Shaping a nanobody against an HTH LysR-type domain

A glutamate projects from a helix in the middle of the binding site, where the first two binding loops of the starting nanobody, CDR1 and CDR2, converge on it. It belongs to the target, an HTH LysR-type domain-containing protein from Eubacteriales. All structures and binding effects described here are computed, and none has been tested by experiment.

Target sequence: MENNLKVKIRIHLFTNSKCYGPGIQEVLEKVDTFGSLRSAAADMNMAYSKAWKMVKTCEESLGFKLLISSTGGKNGGGAHLTDEARMFMEAYNQYCCEVIAFSEKLLEKKFGFYKNN

Starting nanobody: EVQLVESGGGLVQAGESLRLSCAASGSIFSMSIVGWYRQPPGKQREGVAAINFLGTPFYAESVKGRFAISKANAKNTVYLQMNSLRPEDTAVYYCKVLKFGKTYWGQGTQVTVSS

Modelled complex:
Amino acid sequence: MENNLKVKIRIHLFTNSKCYGPGIQEVLEKVDTFGSLRSAAADMNMAYSKAWKMVKTCEESLGFKLLISSTGGKNGGGAHLTDEARMFMEAYNQYCCEVIAFSEKLLEKKFGFYKNN
Amino acid sequence: EVQLVESGGGLVQAGESLRLSCAASGSIFSMSIVGWYRQPPGKQREGVAAINFLGTPFYAESVKGRFAISKANAKNTVYLQMNSLRPEDTAVYYCKVLKFGKTYWGQGTQVTVSS
Repeated sequence: MENNLKVKIRIHLFTNSKCYGPGIQEVLEKVDTFGSLRSAAADMNMAYSKAWKMVKTCEESLGFKLLISSTGGKNGGGAHLTDEARMFMEAYNQYCCEVIAFSEKLLEKKFGFYKNN
Repeated sequence: EVQLVESGGGLVQAGESLRLSCAASGSIFSMSIVGWYRQPPGKQREGVAAINFLGTPFYAESVKGRFAISKANAKNTVYLQMNSLRPEDTAVYYCKVLKFGKTYWGQGTQVTVSS
């Protein structure tokens, strides 16, 4: 396996348009830890408005809420994950791990002639 | 029936170090989000450090460069190494795990940093 060809996969789930991928997963992980969307966005060097749109678009696409606001305050006050978000995040991670593991086996099978480069 | 138990808290002087441990009763730390939170006196609980699903650690700005989170999956244990402690780090420290669609919290361990 050393010096072998490698594969990198980024997985995006869709319903009708935009959905769920590595970016939204990271936003949710950071909200879970920092307790606000603004803090999560800042940690990712992402504009707050972009993070907000990502979450809202994803919620609309999936048909359930990902975040619960702790206040009606301005600038995205406090937030925490919904039960649905926690389940979805875990399932997404497991799905990605299994897909990647399979793809690595398939890479070996289809590109086994490639060695020592 | 997952239980988390923190240990390693205590009273220390500013500038000293402590290492917190969080032991789990079962295999819970692989493929999970695990983190450390703290509740300073009279304030809300706040996130300090976490390891995401991919195993990447990340930190609150106030502790970057001073604290280090790590985990030992084989030991069902998560650690928080706290260096260069300051009086404002005084808090009850909790570990938290997100797994099985649920959040699990420890009971907390007190850290007190005197000037």

Residues are numbered sequentially along each chain, without an antibody scheme, which makes that glutamate the target's Glu29. Each round mutates the current lead, initially the starting nanobody.

Round 1. The binder's Phe58, in CDR2, rests on the target's Lys30, Thr33 and Phe34, while Leu98, in CDR3, lies against target Arg86. What does F58L+L98F do?

Result: Predicted binding is much weaker, and the current lead stays. The variant has no reliable docked position, so the lost ring at 58 and the added bulk at 98 are only possible causes.

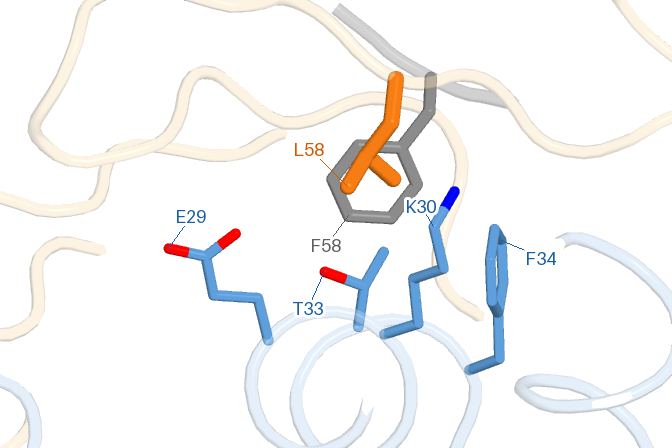
F58L near target Lys30, Thr33 and Phe34, with the old side chain gray, the new one orange and target residues blue. Dashes in these pictures mark polar contacts in a single prediction; only those that persist from model to model count as bonds in the text.

Round 2. How does F58Q+L98Y fare, with an amide replacing the ring that rests on target Phe34 and a tyrosine replacing the leucine beside target Arg86?

Result: It underperforms badly in silico and is dropped. No dependable complex emerges, and the same suspects apply.

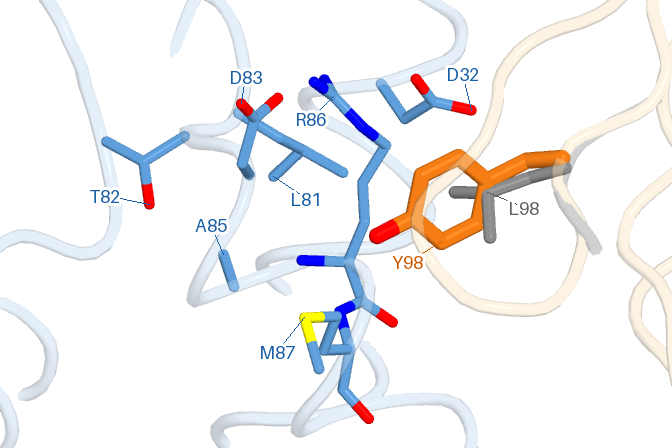
L98Y overlaid on the earlier design's pose, near target Asp32, Arg86 and Met87.

Round 3. Met31 in CDR1 contacts target Gln94 and Cys97, and Phe53 in CDR2 spans target Glu29, Met89, Glu90 and Asn93. Leu54 in CDR2 and Lys99 in CDR3 only graze target Asn93 and Glu90, respectively. What follows from M31V+F53V+L54S+K99H?

Result: The variant is set aside with far weaker predicted binding. Val31 just brushes target Gln94, Val53 meets Asn93 and Cys97, Ser54 has no lasting contact, and His99 remains marginal. The binder's Tyr37 and Phe58 also lose their packing on target Thr33. The shorter valines may fill the site poorly and let the nanobody shift.

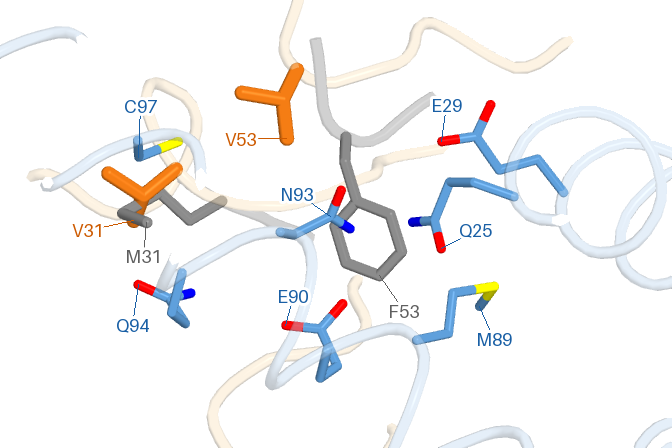
F53V and M31V near target Glu29, Asn93, Gln94 and Cys97.

Round 4. Gly101 in CDR3 hydrogen-bonds through its backbone to target Glu90. What if F53Y+G101L gives it a side chain and adds a hydroxyl to the ring beside target Met89?

Result: Predicted binding weakens sharply, and neither mutation is kept. The model cannot place this variant with confidence, perhaps because one or both larger residues crowd the interface.

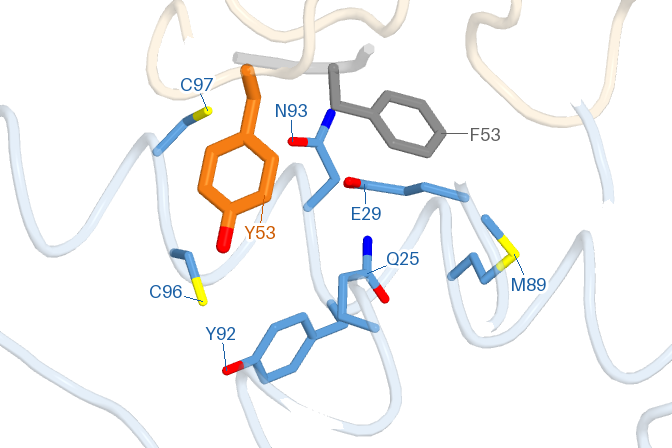
F53Y near target Glu29, Met89 and Asn93.

Round 5. Asn52 in CDR2 touches and hydrogen-bonds to target Glu29, and Leu98 leans on target Arg86. How does N52K+L98W compare?

Result: It falls far behind the current lead in silico, with no trustworthy binding mode. Although lysine complements glutamate in charge, it may be too long to replace the asparagine, and tryptophan may not fit at 98.

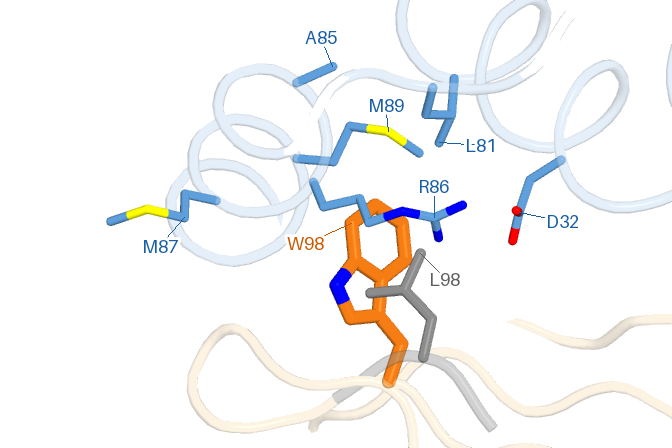
L98W near target Asp32, Leu81 and Arg86.

Round 6. Tyr59 in CDR2 lightly brushes target Phe34 and Asp43. What happens when F53Y+Y59L changes it along with the ring facing target Met89 and Asn93?

Result: Much weaker predicted binding rules the pair out, and its placement is uncertain. Sharing F53Y with round 4 casts suspicion on the hydroxyl, though neither round isolates it.

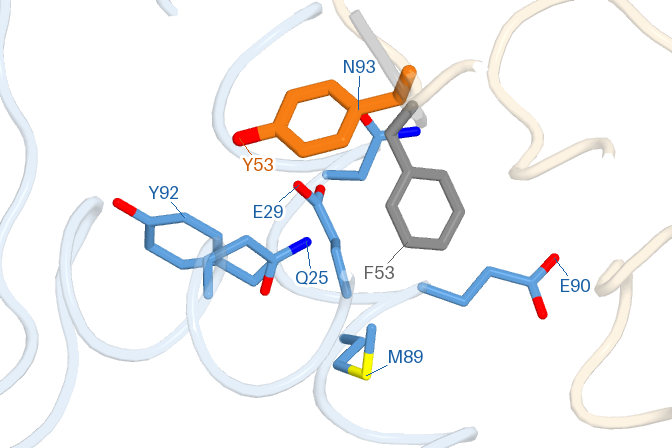
F53Y near target Glu29, Met89, Glu90 and Asn93.

Round 7. F53E+L54D+Y59K+L98D puts charges where Phe53 and Leu54 face target Asn93, Tyr59 skims target Asp43, and Leu98 meets target Arg86. What is the effect?

Result: The variant heavily underperforms in silico and is discarded. There is no credible complex to inspect, but acids near the target's Glu29, Asp32 and Glu90 could be repelled, and burying charges is costly.

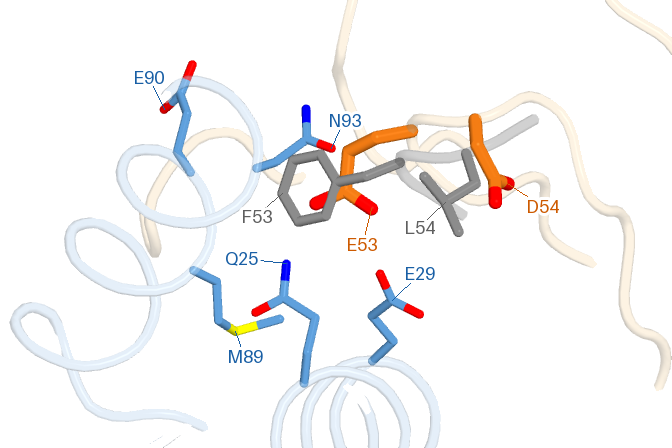
F53E and L54D overlaid on the earlier design's pose, near target Glu29, Glu90 and Asn93.

Round 8. Ala50 in CDR2 sits on target Thr33, as does Phe58, while Phe53 and Gly101 both contact target Glu90. What does A50G+F53S+F58I+G101F bring?

Result: Binding is predicted to be far weaker, so the current lead stands. The docking is unresolved, plausibly because both CDR2 phenylalanines are gone, though a ring at 101 could also obstruct.

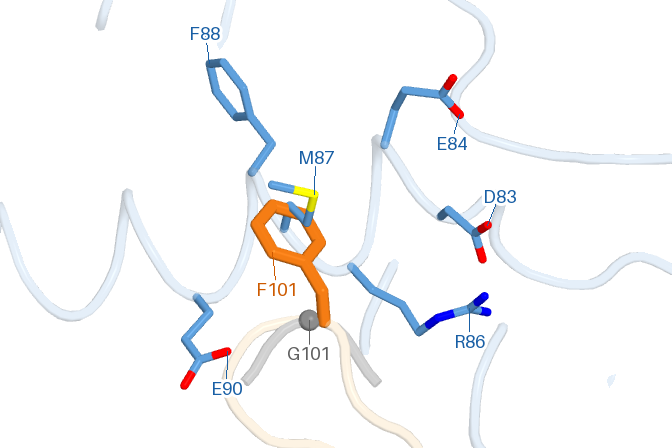
G101F overlaid on the earlier design's pose, near target Arg86, Met87 and Glu90.

Round 9. Phe100 in CDR3 makes a backbone hydrogen bond to target Glu90, Met31 touches target Gln94, and Ala50 and Phe58 meet target Thr33. How does M31P+A50L+F58Y+F100L perform?

Result: It underperforms by a wide margin in silico and is not carried on. Without a reliable structure, contacts cannot explain why. Proline might distort CDR1, or Leu50 might crowd the target.

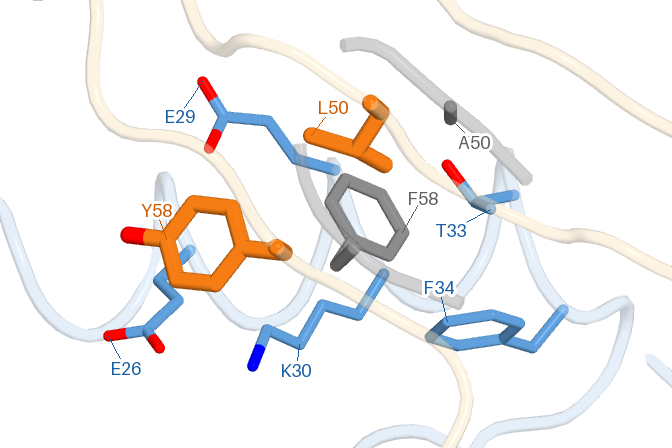
F58Y and A50L near target Glu29, Lys30, Thr33 and Phe34.

Round 10. F53M+L98N swaps the ring between target Glu29 and Asn93 for a flexible chain, and the leucine on target Arg86 for a small amide. Which way does the prediction move?

Result: Predicted binding is weaker, and the starting nanobody remains the current lead. Asn98 hydrogen-bonds to target Asp32, but Met53 retains only Asn93. The binder's Lys96 loses its hydrogen bond to the Asp32 backbone and sits close to the target's positive Arg86. These costs probably outweigh the new bond.

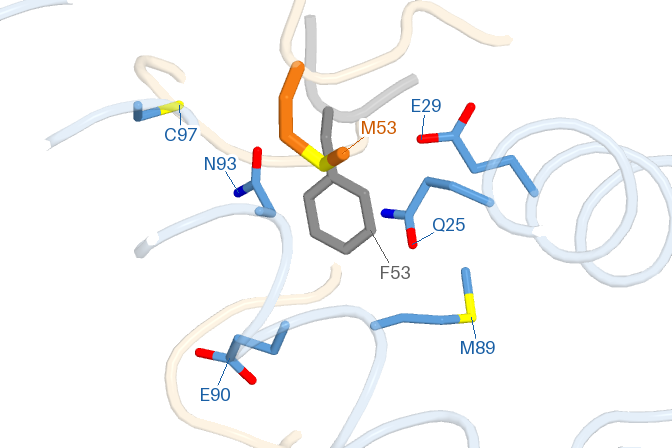
F53M near target Glu29, Met89 and Asn93.

Round 11. What comes of F58G+G101S, which removes the side chain covering target Lys30, Thr33 and Phe34 and adds a small polar one where the backbone meets target Glu90?

Result: The pair is rejected on much weaker predicted binding. No convincing pose forms, and the missing ring is a likely contributor.

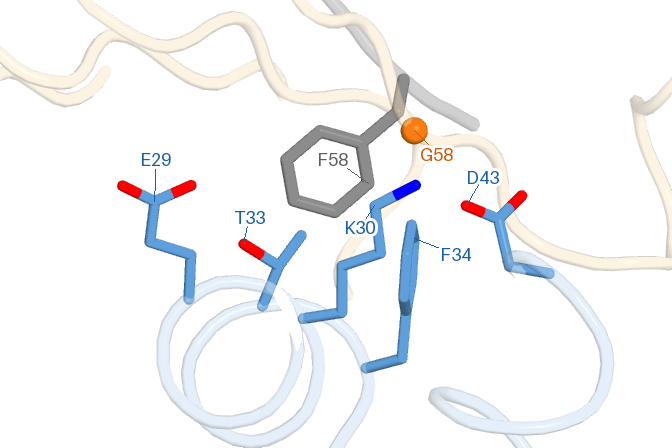
F58G near target Lys30, Thr33 and Phe34.

Round 12. In CDR1, Ser32 makes no lasting contact and Ile33 touches target Glu29. Phe53 still spans target Glu29 and Asn93, and Leu98 meets target Arg86. What does S32W+I33L+F53M+L98N do?

Result: It outperforms in silico and becomes the current lead. Trp32 lies across target Arg86, Met89 and Glu90, hydrogen-bonding to the last, and Leu33 reaches target Glu29 and Asp32. Met53 covers target Asn93, Gln94 and Cys97 as Met31 lets go, while Asn98 hydrogen-bonds to target Asp32 and Arg86. Only S32W+I33L separates this design from round 10, so that pair makes the difference, probably in part because tryptophan covers surface that Phe53 vacates.

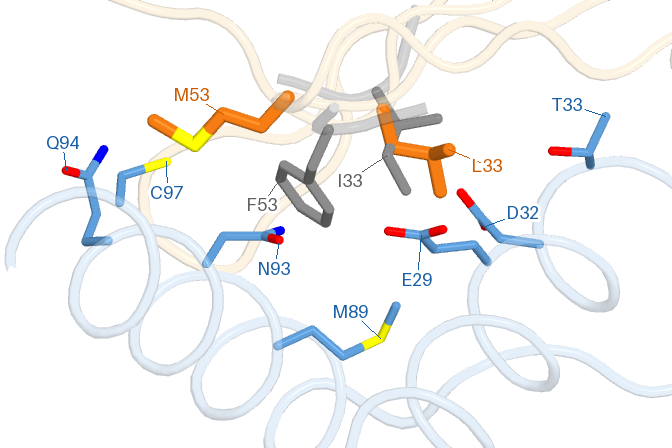
F53M and I33L near target Glu29, Asp32, Asn93, Gln94 and Cys97.

Round 13. Phe58 now rests on target Glu29 and Lys30, and Gly101 keeps its backbone bond to target Glu90. How does F58Y+G101A fare?

Result: Predicted binding is stronger, and both mutations are carried forward. Tyr58 preserves the packing and adds a hydrogen bond to Glu29. Ala101 retains the backbone bond while touching target Arg86 and Met87. Either could help. The loss with F58Y in round 9 presumably reflects its companion mutations or the earlier background.

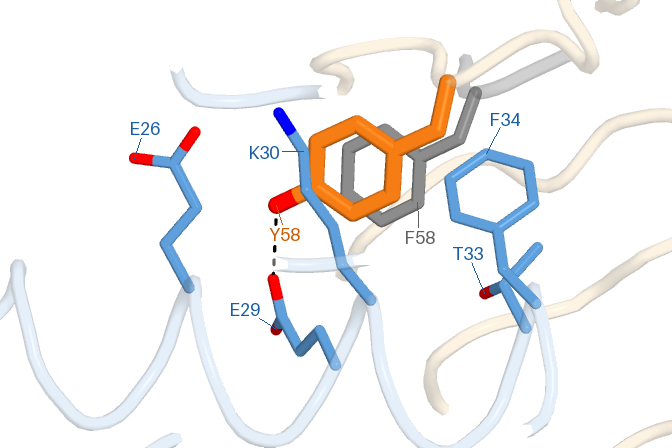
F58Y near target Glu26, Glu29 and Lys30.

Round 14. Pro57 in CDR2 has no steady partner, and Phe100 holds target Glu90 through its backbone. What is the outcome of P57T+F100G?

Result: The variant outperforms the current lead in silico and replaces it. Thr57 still lacks a partner, and Gly100 keeps the backbone bond. Elsewhere, Leu54 settles on target Cys96 and Cys97 and Tyr58 reaches target Glu26, although the hydrogen bonds from Trp32 and Ala101 to target Glu90 and from Asn98 to target Arg86 disappear. The mutated residues' contacts do not explain the gain, but more flexible loops may seat the nanobody better.

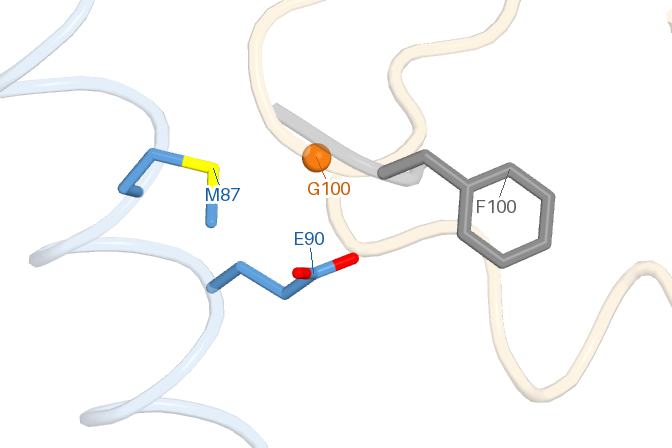
F100G near target Met87 and Glu90.

Round 15. Leu33 contacts target Glu29 and Asp32, and Leu54 lies on target Cys96 and Cys97. What does L33I+L54D change?

Result: Predicted binding becomes far weaker, so both leucines stay. The complex cannot be modeled reliably. Aspartate seems ill suited to the fairly nonpolar cysteine patch, and the return to isoleucine may also cost packing.

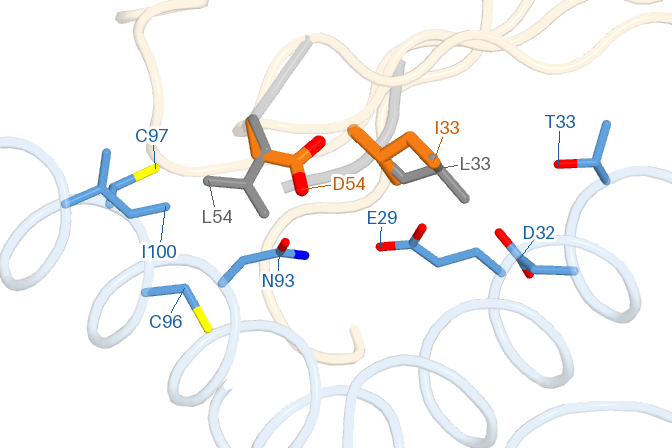
L33I and L54D overlaid on the earlier design's pose, near target Glu29, Asp32, Cys96 and Cys97.

Round 16. Thr56 in CDR2 makes no regular contact, and Lys99 only skims target Glu90. Where does T56K+K99L land?

Result: Predicted binding is about the same, and the current lead is retained. Lys56 forms a salt bridge with target Glu26, Trp32 gains a backbone hydrogen bond to target Asn93, and Leu99 stays peripheral. The salt bridge may do little more than repay the cost of displacing water.

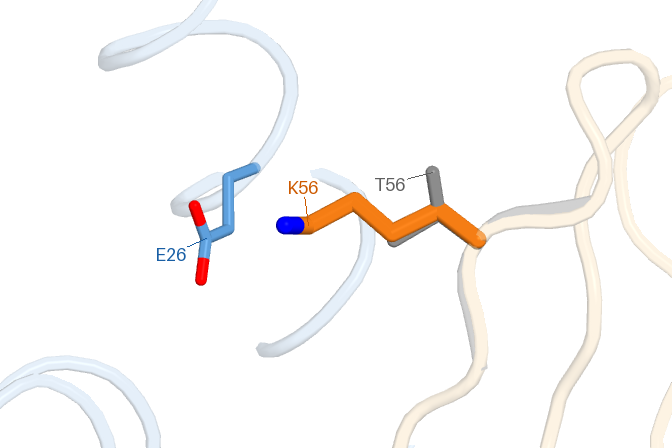
T56K beside target Glu26.

The best design overall comes from round 14. It carries S32W+I33L+F53M+P57T+F58Y+L98N+F100G+G101A, has a confidently modeled interface, and far outperforms the starting nanobody in silico.

Final sequence: EVQLVESGGGLVQAGESLRLSCAASGSIFSMWLVGWYRQPPGKQREGVAAINMLGTTYYAESVKGRFAISKANAKNTVYLQMNSLRPEDTAVYYCKVNKGAKTYWGQGTQVTVSS

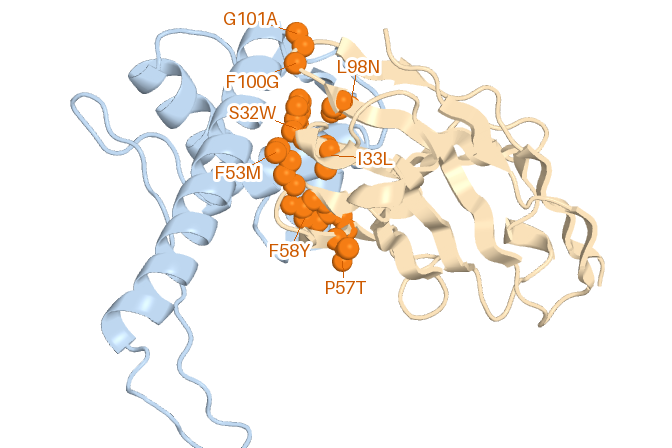
The final complex, with the target pale blue, the binder pale orange and side chains that differ from the start as orange spheres.

The predictions favor a binder that covers this helical surface with aromatic and aliphatic side chains. Trp32 lies over target Arg86, Met89 and Glu90, with Leu33 against target Glu29 and Asp32. In their company, Met53 and Leu54 suit the target patch from Asn93 to Cys97. Position 58 appears to want a ring, and tyrosine there also hydrogen-bonds to target Glu29.

Polar partners complete the modeled interface. The binder's Asn52 engages target Glu29, its Tyr37, Lys96 and Asn98 engage target Asp32, and its Lys64 pairs with target Asp43. Small residues fit at binder positions 50, 100 and 101, with the backbone at 100 holding target Glu90.

The predictions disfavor designs with acids at binder positions 53, 54 or 98, large rings at 98, bulk at 101, tyrosine at 53 or no ring at 58. Because every mutation comes with others, these preferences are inferences from combinations.